Target, an SCP2 sterol-binding domain-containing protein from Kitasatospora: MTASTSADVRGTTLIEETFAALVDDSELIATLKERQLSIRFVQRDPAAVVQLSADGVGYGDSGEAPTLRFELTADTLHQLLTGRLSLPRAAAARLLTVKGPVARLRQLADVLPKVGATYAEVATRRSA

Starting binder, a nanobody (VHH) numbered sequentially along its chain: QVQLVESGGGLVQAGGSLRLSCAASGFSLSKVRTYWYRQAPGKEREWVAAISKSGGTTRYADSVKGRFTISRDNAKNTVYLQMNSLKPEDTAVYYCNVAMLDEDLMIQHYWGQGTQVTVSA

The two are predicted to dock like this:
């Protein structure tokens, strides 16, 4: 976490802001419901936990296990979402732990790019 | 192969209108969310607008809200940006952008070459 002011959006990380920007995406939520998919990113350095499911956007590492759970640092997540690192290479390098049925990763073709594009959009706004 | 080609830019007087097109090949725009970005000389690229794959949800940067409209024509595999009430501050190269998961499970970000929009006072 950057040690700026208490008003660095109350410690809101880039990934949390990204997921907040996804909250009204009804097409994404419908896709997740149709495919019975949920994903959770458990980020460290700084800590943040964000989830997408049929129930929308969630925060925190509680409740039912998601379909796919990703554990990684903020730097690794940045590289994944900006297209500088693939999921298999991150896992092989032990930069990423994936929990759940990895065969379902291809079913995220309608989900992960949207997260990545929204992450880029939010990053642009933060640097402005 | 994935390609995006922007067109429709040009020189226009303040208060005028332009319609930009983003034509896609190698994939269907109906399968992805599509974005418009712009980059003015000496500035960082900034987000302008987004449209969902169905067209049911659109989003705009505050600086263009009410003046710009993003739309899609799936039969032509094309996304548009209608720009009305143009201001000199809208002068920039405009890019369309999509993200897709490639066969190696990398989140790839694809950009067109851009189209120049110049708004004279």
């Amino acid at each position: 976490m950057t040690a700026s002011t208490s008003a660095d959006v109350r410690g809101t990380t880039l990934i949390e802001e990204t997921f907040a920007a996804l909250v009204d995406d009804s097409e994404l939520i419908a896709t997740l419901k149709e495919r019975q998919l949920s994903i959770r990113f458990v980020q460290r350095d700084p800590a943040a936990v964000v989830q997408l499911s049929a129930d929308g956007v969630g925060y925190g590492d509680s409740g039912e296990a998601p379909t796919l759970r990703f554990e990684l640092t903020a730097d690794t997540l940045h590289q994944l979402l900006t297209g500088r690192l693939s999921l298999p290479r991150a896992a092989a390098a032990r930069l990423l732990t994936v929990k759940g049925p990895v065969a379902r990763l291809r079913q995220l073709a309608d989900v992960l790019p949207k997260v990545g594009a929204t992450y880029a959009e939010v990053a642009t706004r933060r640097s402005a | 192969q994935v390609q995006l080609v922007e067109s429709g830019g040009g020189l226009v007087q303040a208060g005028g209108s332009l319609r930009l097109s983003c034509a896609a090949s190698g994939f269907s725009l109906s399968k992805v969310r599509t974005y418009w970005y712009r980059q003015a000389p000496g500035k960082e690229r900034e987000w302008v607008a987004a449209i969902s794959k169905s067209g049911g949800t659109t989003r705009y940067a505050d600086s263009v809200k009410g003046r710009f409209t993003i739309s899609r024509d799936n039969a032509k595999n094309t996304v548009y940006l209608q720009m009305n009430s143009l201001k000199p501050e809208d002068t920039a190269v405009y890019y369309c952008n999509v993200a897709m998961l490639d066969e190696d499970l990398m989140i790839q970000h694809y950009w067109g070459q851009g189209t120049q929009v110049t708004v004279s006072a």

The site is mostly helical. The binder's CDR3 lies against target residues Leu81 to Pro88 and Leu105 to Gly116. CDR1 reaches target Asp25 and Ala117, CDR2 hydrogen-bonds to Glu27, and framework Trp47 rests on Glu121. All structures and binding outcomes here are computational estimates, and none has been measured.

Step 1. With R59F+L101Y+D102N+I107F, the complex is predicted to form far less readily. In the starting design, binder Leu101 packs against target Ala109 and Pro113, and binder Ile107 against Leu81 and Leu112, while the other two positions only graze the target. The variant has no reliable pose, so no single substitution can be blamed.

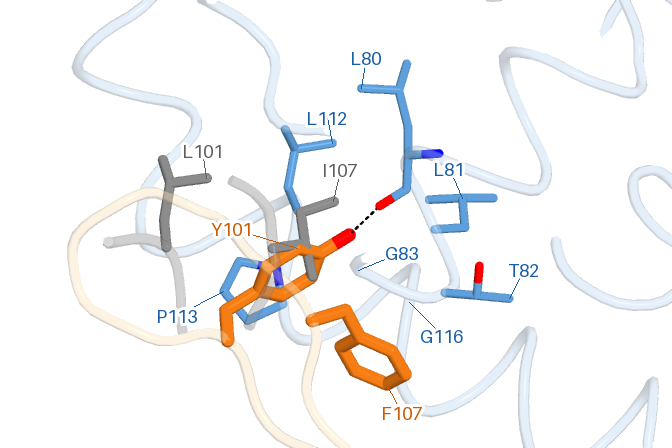
Binder I107F and L101Y near target Leu81, Leu112 and Pro113, with old side chains gray, new ones orange and target residues blue. In every panel, a dashed line is a polar contact in that particular model; the text counts only contacts that most of the models share.

Step 2. The predicted outcome of Y35L+S52T+G55D+L101V is a large loss, again without a dependable pose. The substitutions alter binder Tyr35, which covers target Ala117, and binder Ser52, which hydrogen-bonds to Glu27. They also shorten binder residue 101 and put an aspartate near that glutamate, where repulsion is plausible.

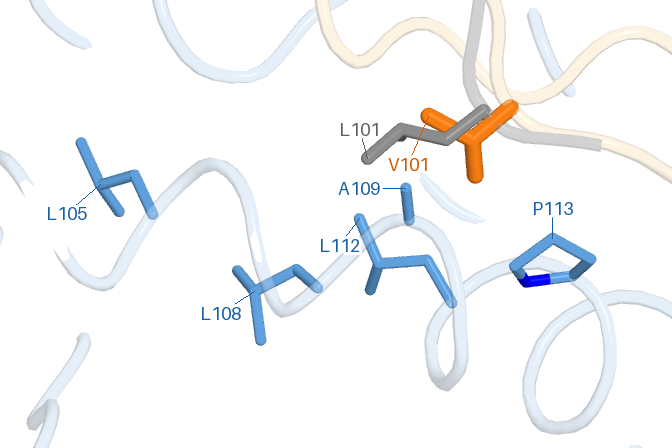
Binder L101V beside target Ala109, Leu112 and Pro113.

Step 3. The modelled affinity of S54T+G55A+L105E+I107Y sinks far below that of the current lead, still the starting design. Binder Leu105 normally nestles among target Leu87, Pro88, Leu105 and Arg106. A glutamate would be costly to bury in this largely nonpolar patch, though the variant's placement is too uncertain to confirm it.

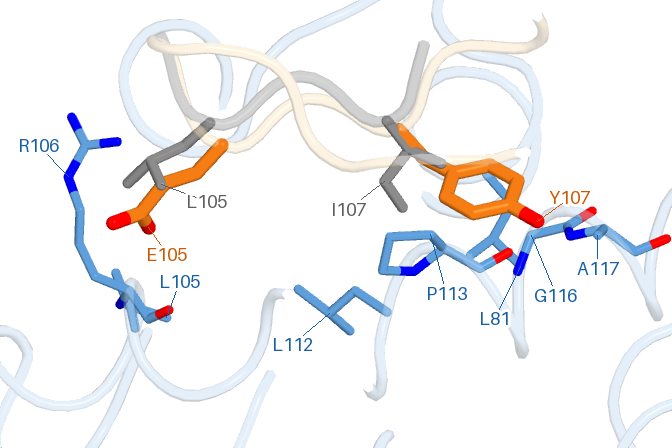
Binder I107Y and L105E laid onto the earlier pose, near target Leu81, Leu105, Arg106 and Leu112.

Step 4. The computed verdict on R59G+A99V+L101V is reduced binding. Both binder valines keep contact with target Pro113, with Val99 adding Ala117 and Val101 adding Leu112, while binder Gly59 makes no lasting contact. However, binder Leu105 loses its backbone hydrogen bond and packing with target Leu87, and binder His109 loses its bond to the Leu81 backbone. The local gains may come at the cost of how CDR3 sits.

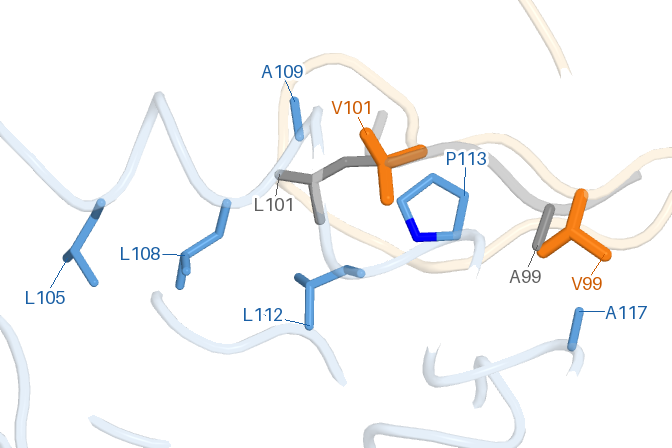
Binder L101V and A99V against target Ala109, Leu112, Pro113 and Ala117.

Step 5. The D102R+L105R+I107H variant's predicted affinity is much lower than the current lead's, and no convincing complex emerges. Binder Leu105 and Ile107, which both pack on target leucines, become polar. Binder residue 102, at the fringe of target Arg106, now shares its charge. Either effect could contribute.

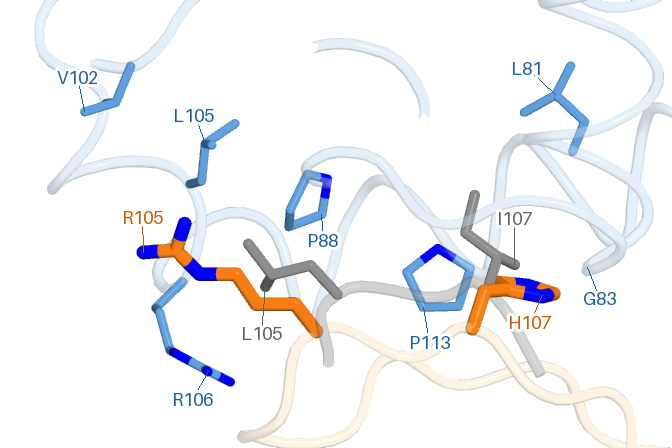
Binder I107H and L105R laid onto the earlier pose, near target Leu81, Pro88, Leu105 and Arg106.

Step 6. If the binder undergoes K31H+Y35K, its complex is expected to form much less readily. No trustworthy pose is found. Binder Lys31 has no stable contact to lose, so suspicion falls on position 35, where a charge replaces the ring covering target Ala117.

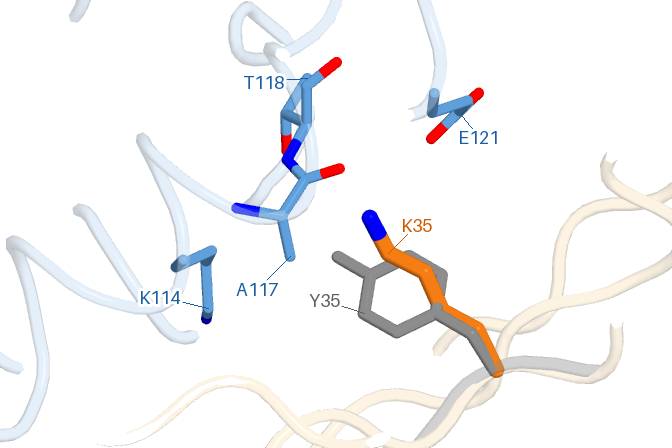
Binder Y35K laid onto the earlier pose, near target Lys114, Ala117 and Glu121.

Step 7. The outcome of S54G+L105F+H109F is essentially no change in predicted binding. Binder Gly54 keeps the backbone hydrogen bond to target Glu27 but gives up the side-chain one. Binder Phe105 preserves the leucine's contacts. Binder Phe109 cannot hydrogen-bond to the target Leu81 backbone, and instead packs on Leu81, Thr82, Gly116 and Ala117. Added packing may offset the lost bonds, and the lead stays as it is.

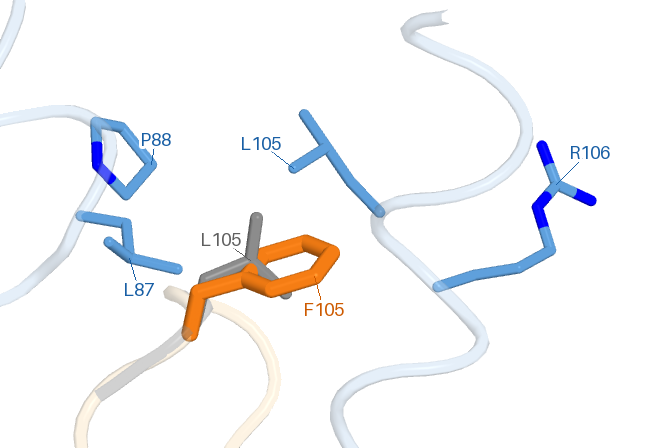
Binder L105F among target Leu87, Pro88, Leu105 and Arg106.

Step 8. The computed affinity of K53R+L101H falls far below the current lead's, with no credible pose. Binder Lys53 bonds to target Glu27 through its backbone, which arginine could also do. The likelier culprit is the polar histidine facing target Ala109 and Pro113, although it is not tested alone.

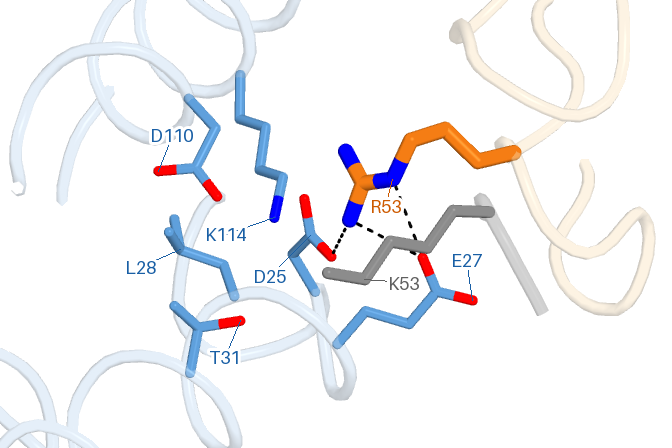
Binder K53R near target Asp25, Glu27 and Asp110.

Step 9. The predicted verdict on R33H+S54N+I107F is sharply reduced binding, and the binder cannot be placed reliably. Histidine is a poor substitute for binder Arg33 in its salt bridge with target Asp25, and binder residue 54 also changes beside Glu27. As in steps 1, 3 and 5, a ring replaces binder Ile107, suggesting that rings fit badly against target Leu81 and Leu112.

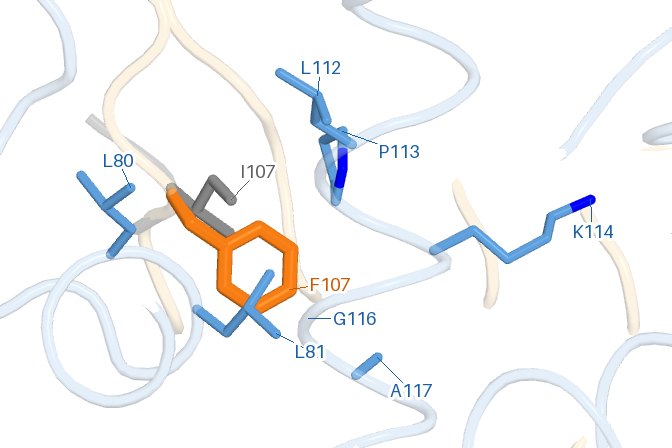
Binder I107F laid onto the earlier pose, near target Leu81, Leu112 and Pro113.

Step 10. In the model, the R33Y+Y35F+D104I variant's affinity is lower than the current lead's. Binder Tyr33 trades the salt bridge with target Asp25 for a hydrogen bond and packing, Phe35 still covers target Ala117, and Ile104 stays peripheral. Binder Lys53 gains a salt bridge to target Asp110, but binder His109 lets go of Leu81, Thr82 and Gly116, which may outweigh that gain.

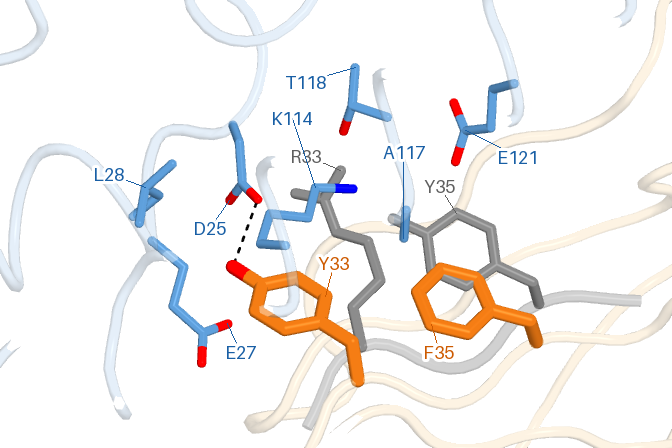
Binder R33Y and Y35F near target Asp25, Lys114 and Ala117.

Step 11. With T57S+L101M, the complex is predicted to form more readily. Binder residue 57 goes from brushing target Ser26 to no regular contact. Binder Met101 keeps the leucine's hold on target Ala109 and Pro113 and extends to Leu108 and Leu112. Its flexible nonpolar chain probably follows this helix face well, though the two substitutions are not separated. This variant becomes the current lead.

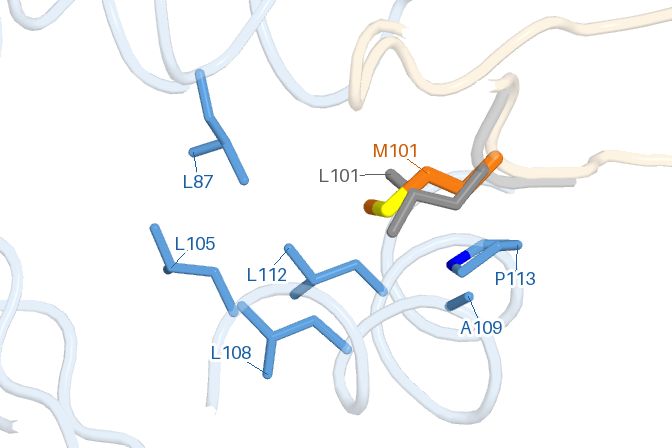
Binder L101M against target Leu108, Ala109, Leu112 and Pro113.

Step 12. The computed outcome of Y35M+K53P+S54N+M106L is an improvement. Binder Lys53 only skims target Glu27 in the lead, whereas Pro53 packs on Glu27 and Lys114. Binder Asn54 keeps both kinds of hydrogen bond to Glu27 and adds packing. Binder Met35 still covers target Ala117, and binder Leu106 still lies along Gly83, Leu85 and Ser86. A closer CDR2 fit is a plausible cause, and all four substitutions are carried forward.

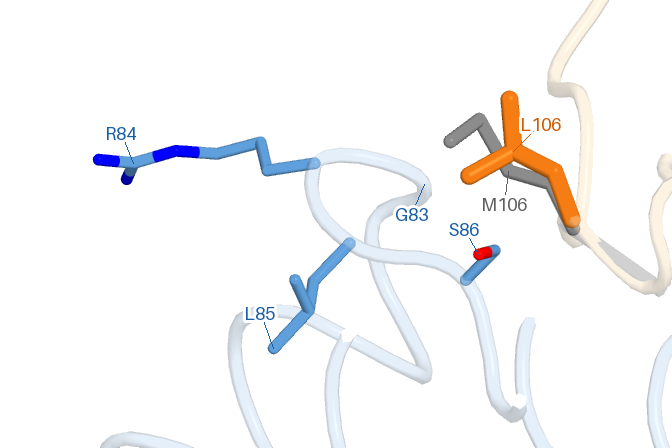
Binder M106L along target Gly83, Arg84, Leu85 and Ser86.

Step 13. The predicted affinity of M101W+H109F sinks below the current lead's. Binder Trp101 adds target Leu87 and Leu108 to the methionine's contacts in this lead. Binder Phe109 keeps target Thr82 and gains Gly116, but forfeits the hydrogen bond to Leu81. Binder Arg33 also slips off target Lys114. The contacts do not clearly explain the loss, and broader packing alone is evidently not enough.

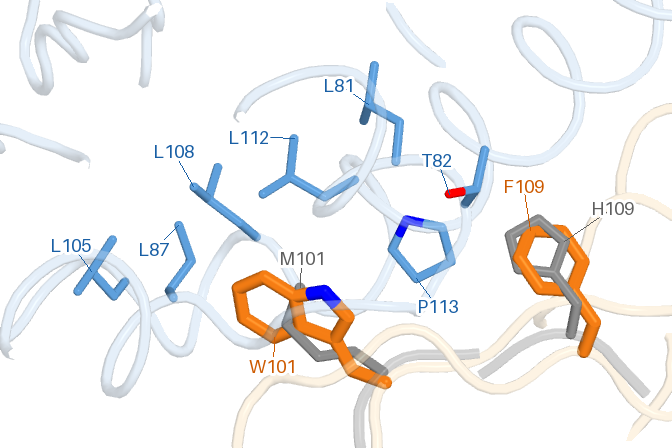
Binder M101W and H109F near target Thr82, Leu87, Leu108 and Leu112.

Step 14. The modelled verdict on P53Q+L105I+I107E+H109R is greatly reduced binding, with no settled pose. Binder Ile107 packs on target Leu81, Leu112 and Pro113 in the lead, so glutamate would put a charge on a nonpolar surface. The other substitutions disturb contacts with target Glu27, Leu87 and Thr82, and may share the blame.

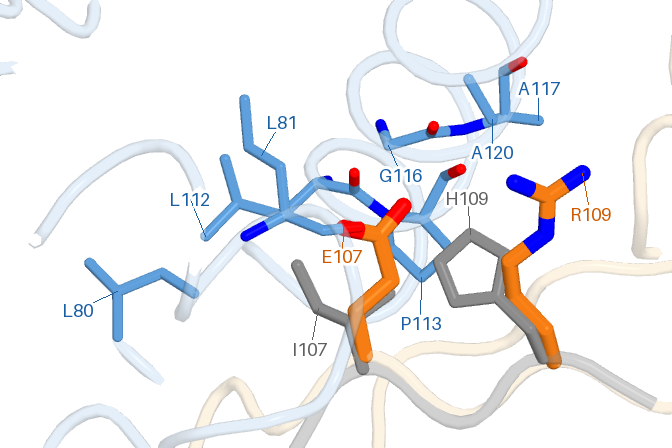
Binder I107E and H109R laid onto the earlier pose, near target Leu81, Leu112 and Gly116.

Step 15. The P53A+R59D variant's expected affinity is about the same as the current lead's. Binder Ala53 loses the proline's packing. In the lead, binder Arg59 forms a salt bridge with target Glu121 but sits near Arg125, and Asp59 removes both the attraction and the repulsion. Even the bridge from binder Arg33 to target Asp25 disappears, so these contacts seem individually dispensable. The lead is kept.

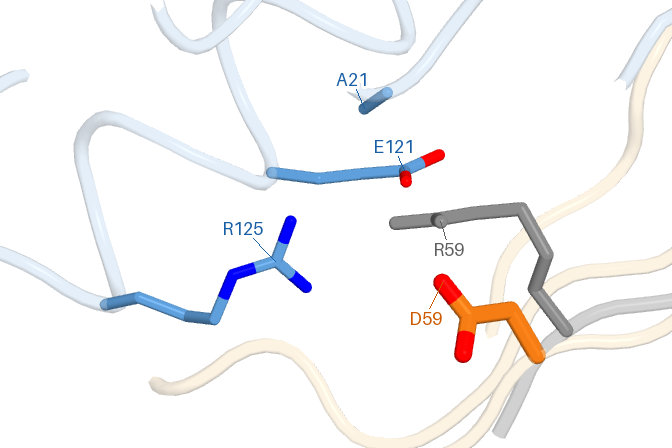
Binder R59D near target Ala21, Glu121 and Arg125.

Step 16. With N54R+M101W+L106M+H109F, the complex is predicted to form about as readily as the current lead's. Binder Trp101 and Phe109 pack as in step 13. Binder Arg54 loses the side-chain hydrogen bond to target Glu27, but the backbones of binder Gly55 and Gly56 gain bonds to it. Binder Met106 adds target Arg84. Together, N54R and L106M appear to cancel the deficit of step 13, without displacing the lead.

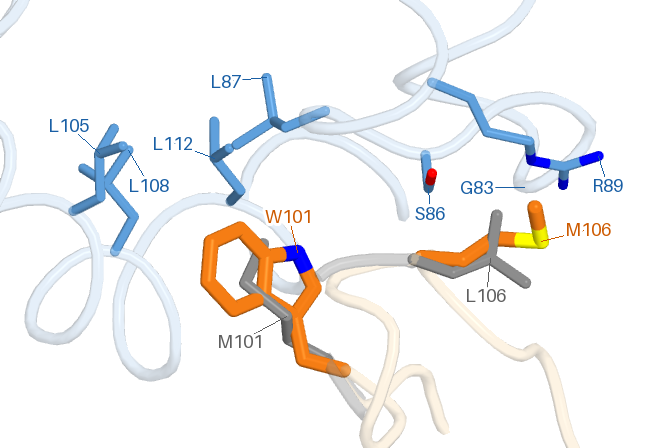
Binder M101W and L106M near target Gly83, Ser86, Leu87 and Leu108.

Step 17. The predicted outcome of G55R+L105M is a loss. Binder Arg55 only brushes target Glu27, as the glycine does, and forms no salt bridge. Binder Met105 keeps the backbone bond to target Leu87 but exchanges packing on that residue for target Leu105. A poorer fit there, or reduced backbone freedom at binder position 55, could be responsible.

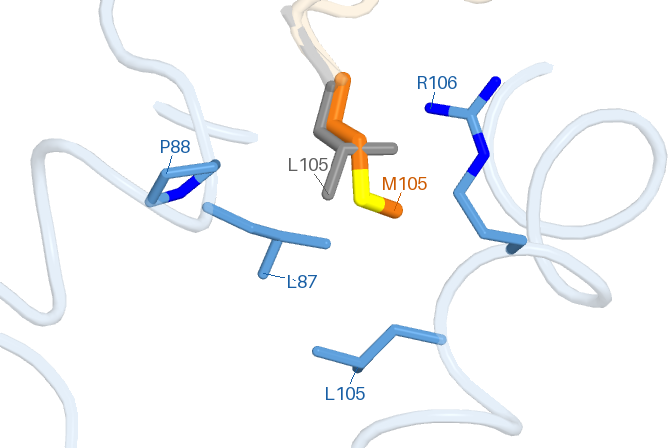
Binder L105M near target Leu87, Pro88 and Leu105.

Step 18. The computed affinity of L105F+L106M+H109F rises above the current lead's. Binder Phe105 gives up the backbone bond to target Leu87 but spreads across Leu87, Pro88, Leu105, Leu108 and Ala109. Binder Met106, the original residue, keeps the leucine's contacts. Binder Phe109 packs on target Thr82 and Gly116, without the bond to Leu81. Wider nonpolar burial may explain the gain, though both phenylalanines also appear in the neutral step 7, so their value seems to depend on context. All three substitutions are kept.

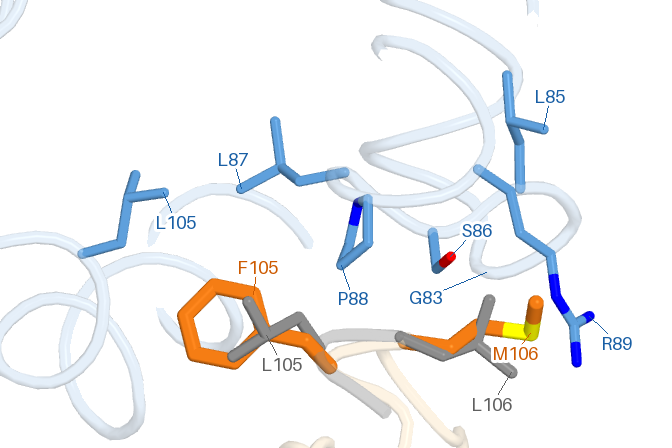
Binder L105F and L106M near target Leu85, Ser86, Leu87, Pro88 and Leu105.

This is the best design overall, carrying Y35M+K53P+S54N+T57S+L101M+L105F+H109F relative to the start: QVQLVESGGGLVQAGGSLRLSCAASGFSLSKVRTMWYRQAPGKEREWVAAISPNGGSTRYADSVKGRFTISRDNAKNTVYLQMNSLKPEDTAVYYCNVAMMDEDFMIQFYWGQGTQVTVSA

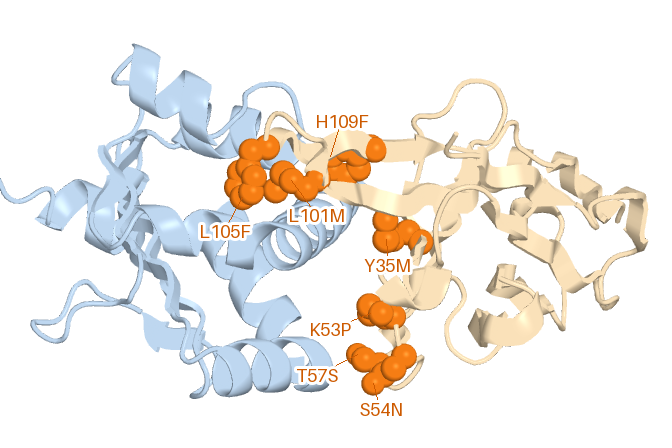
The whole final complex, with the target pale blue, the binder pale orange and side chains that differ from the start as orange spheres.

Its interface is modelled with confidence, and its predicted binding is far better than the starting design's. Because substitutions always come in groups, preferences at single positions remain inferences.

The predictions favor a nonpolar CDR3 core. That means binder Met101 against target Ala109, Leu112 and Pro113, with Ala99 alongside, and binder Phe105 in the patch from Leu87 and Pro88 to Leu108. Binder Ile107 stays on target Leu81, Leu112 and Pro113. Methionine or leucine suits binder position 106, and phenylalanine at 109 can cover target Thr82 and Gly116.

Around that core, the predictions favor binder Met35 over target Ala117, Trp47 on target Glu121 and Thr124, and a CDR2 that hydrogen-bonds to Glu27, here through Asn54 with Pro53 packed beside it. The salt bridges from binder Arg33 and Arg59 appear secondary. They argue against a charge at binder positions 35, 105 or 107, valine or polar rings such as histidine and tyrosine at 101, and replacing Ile107 with a ring.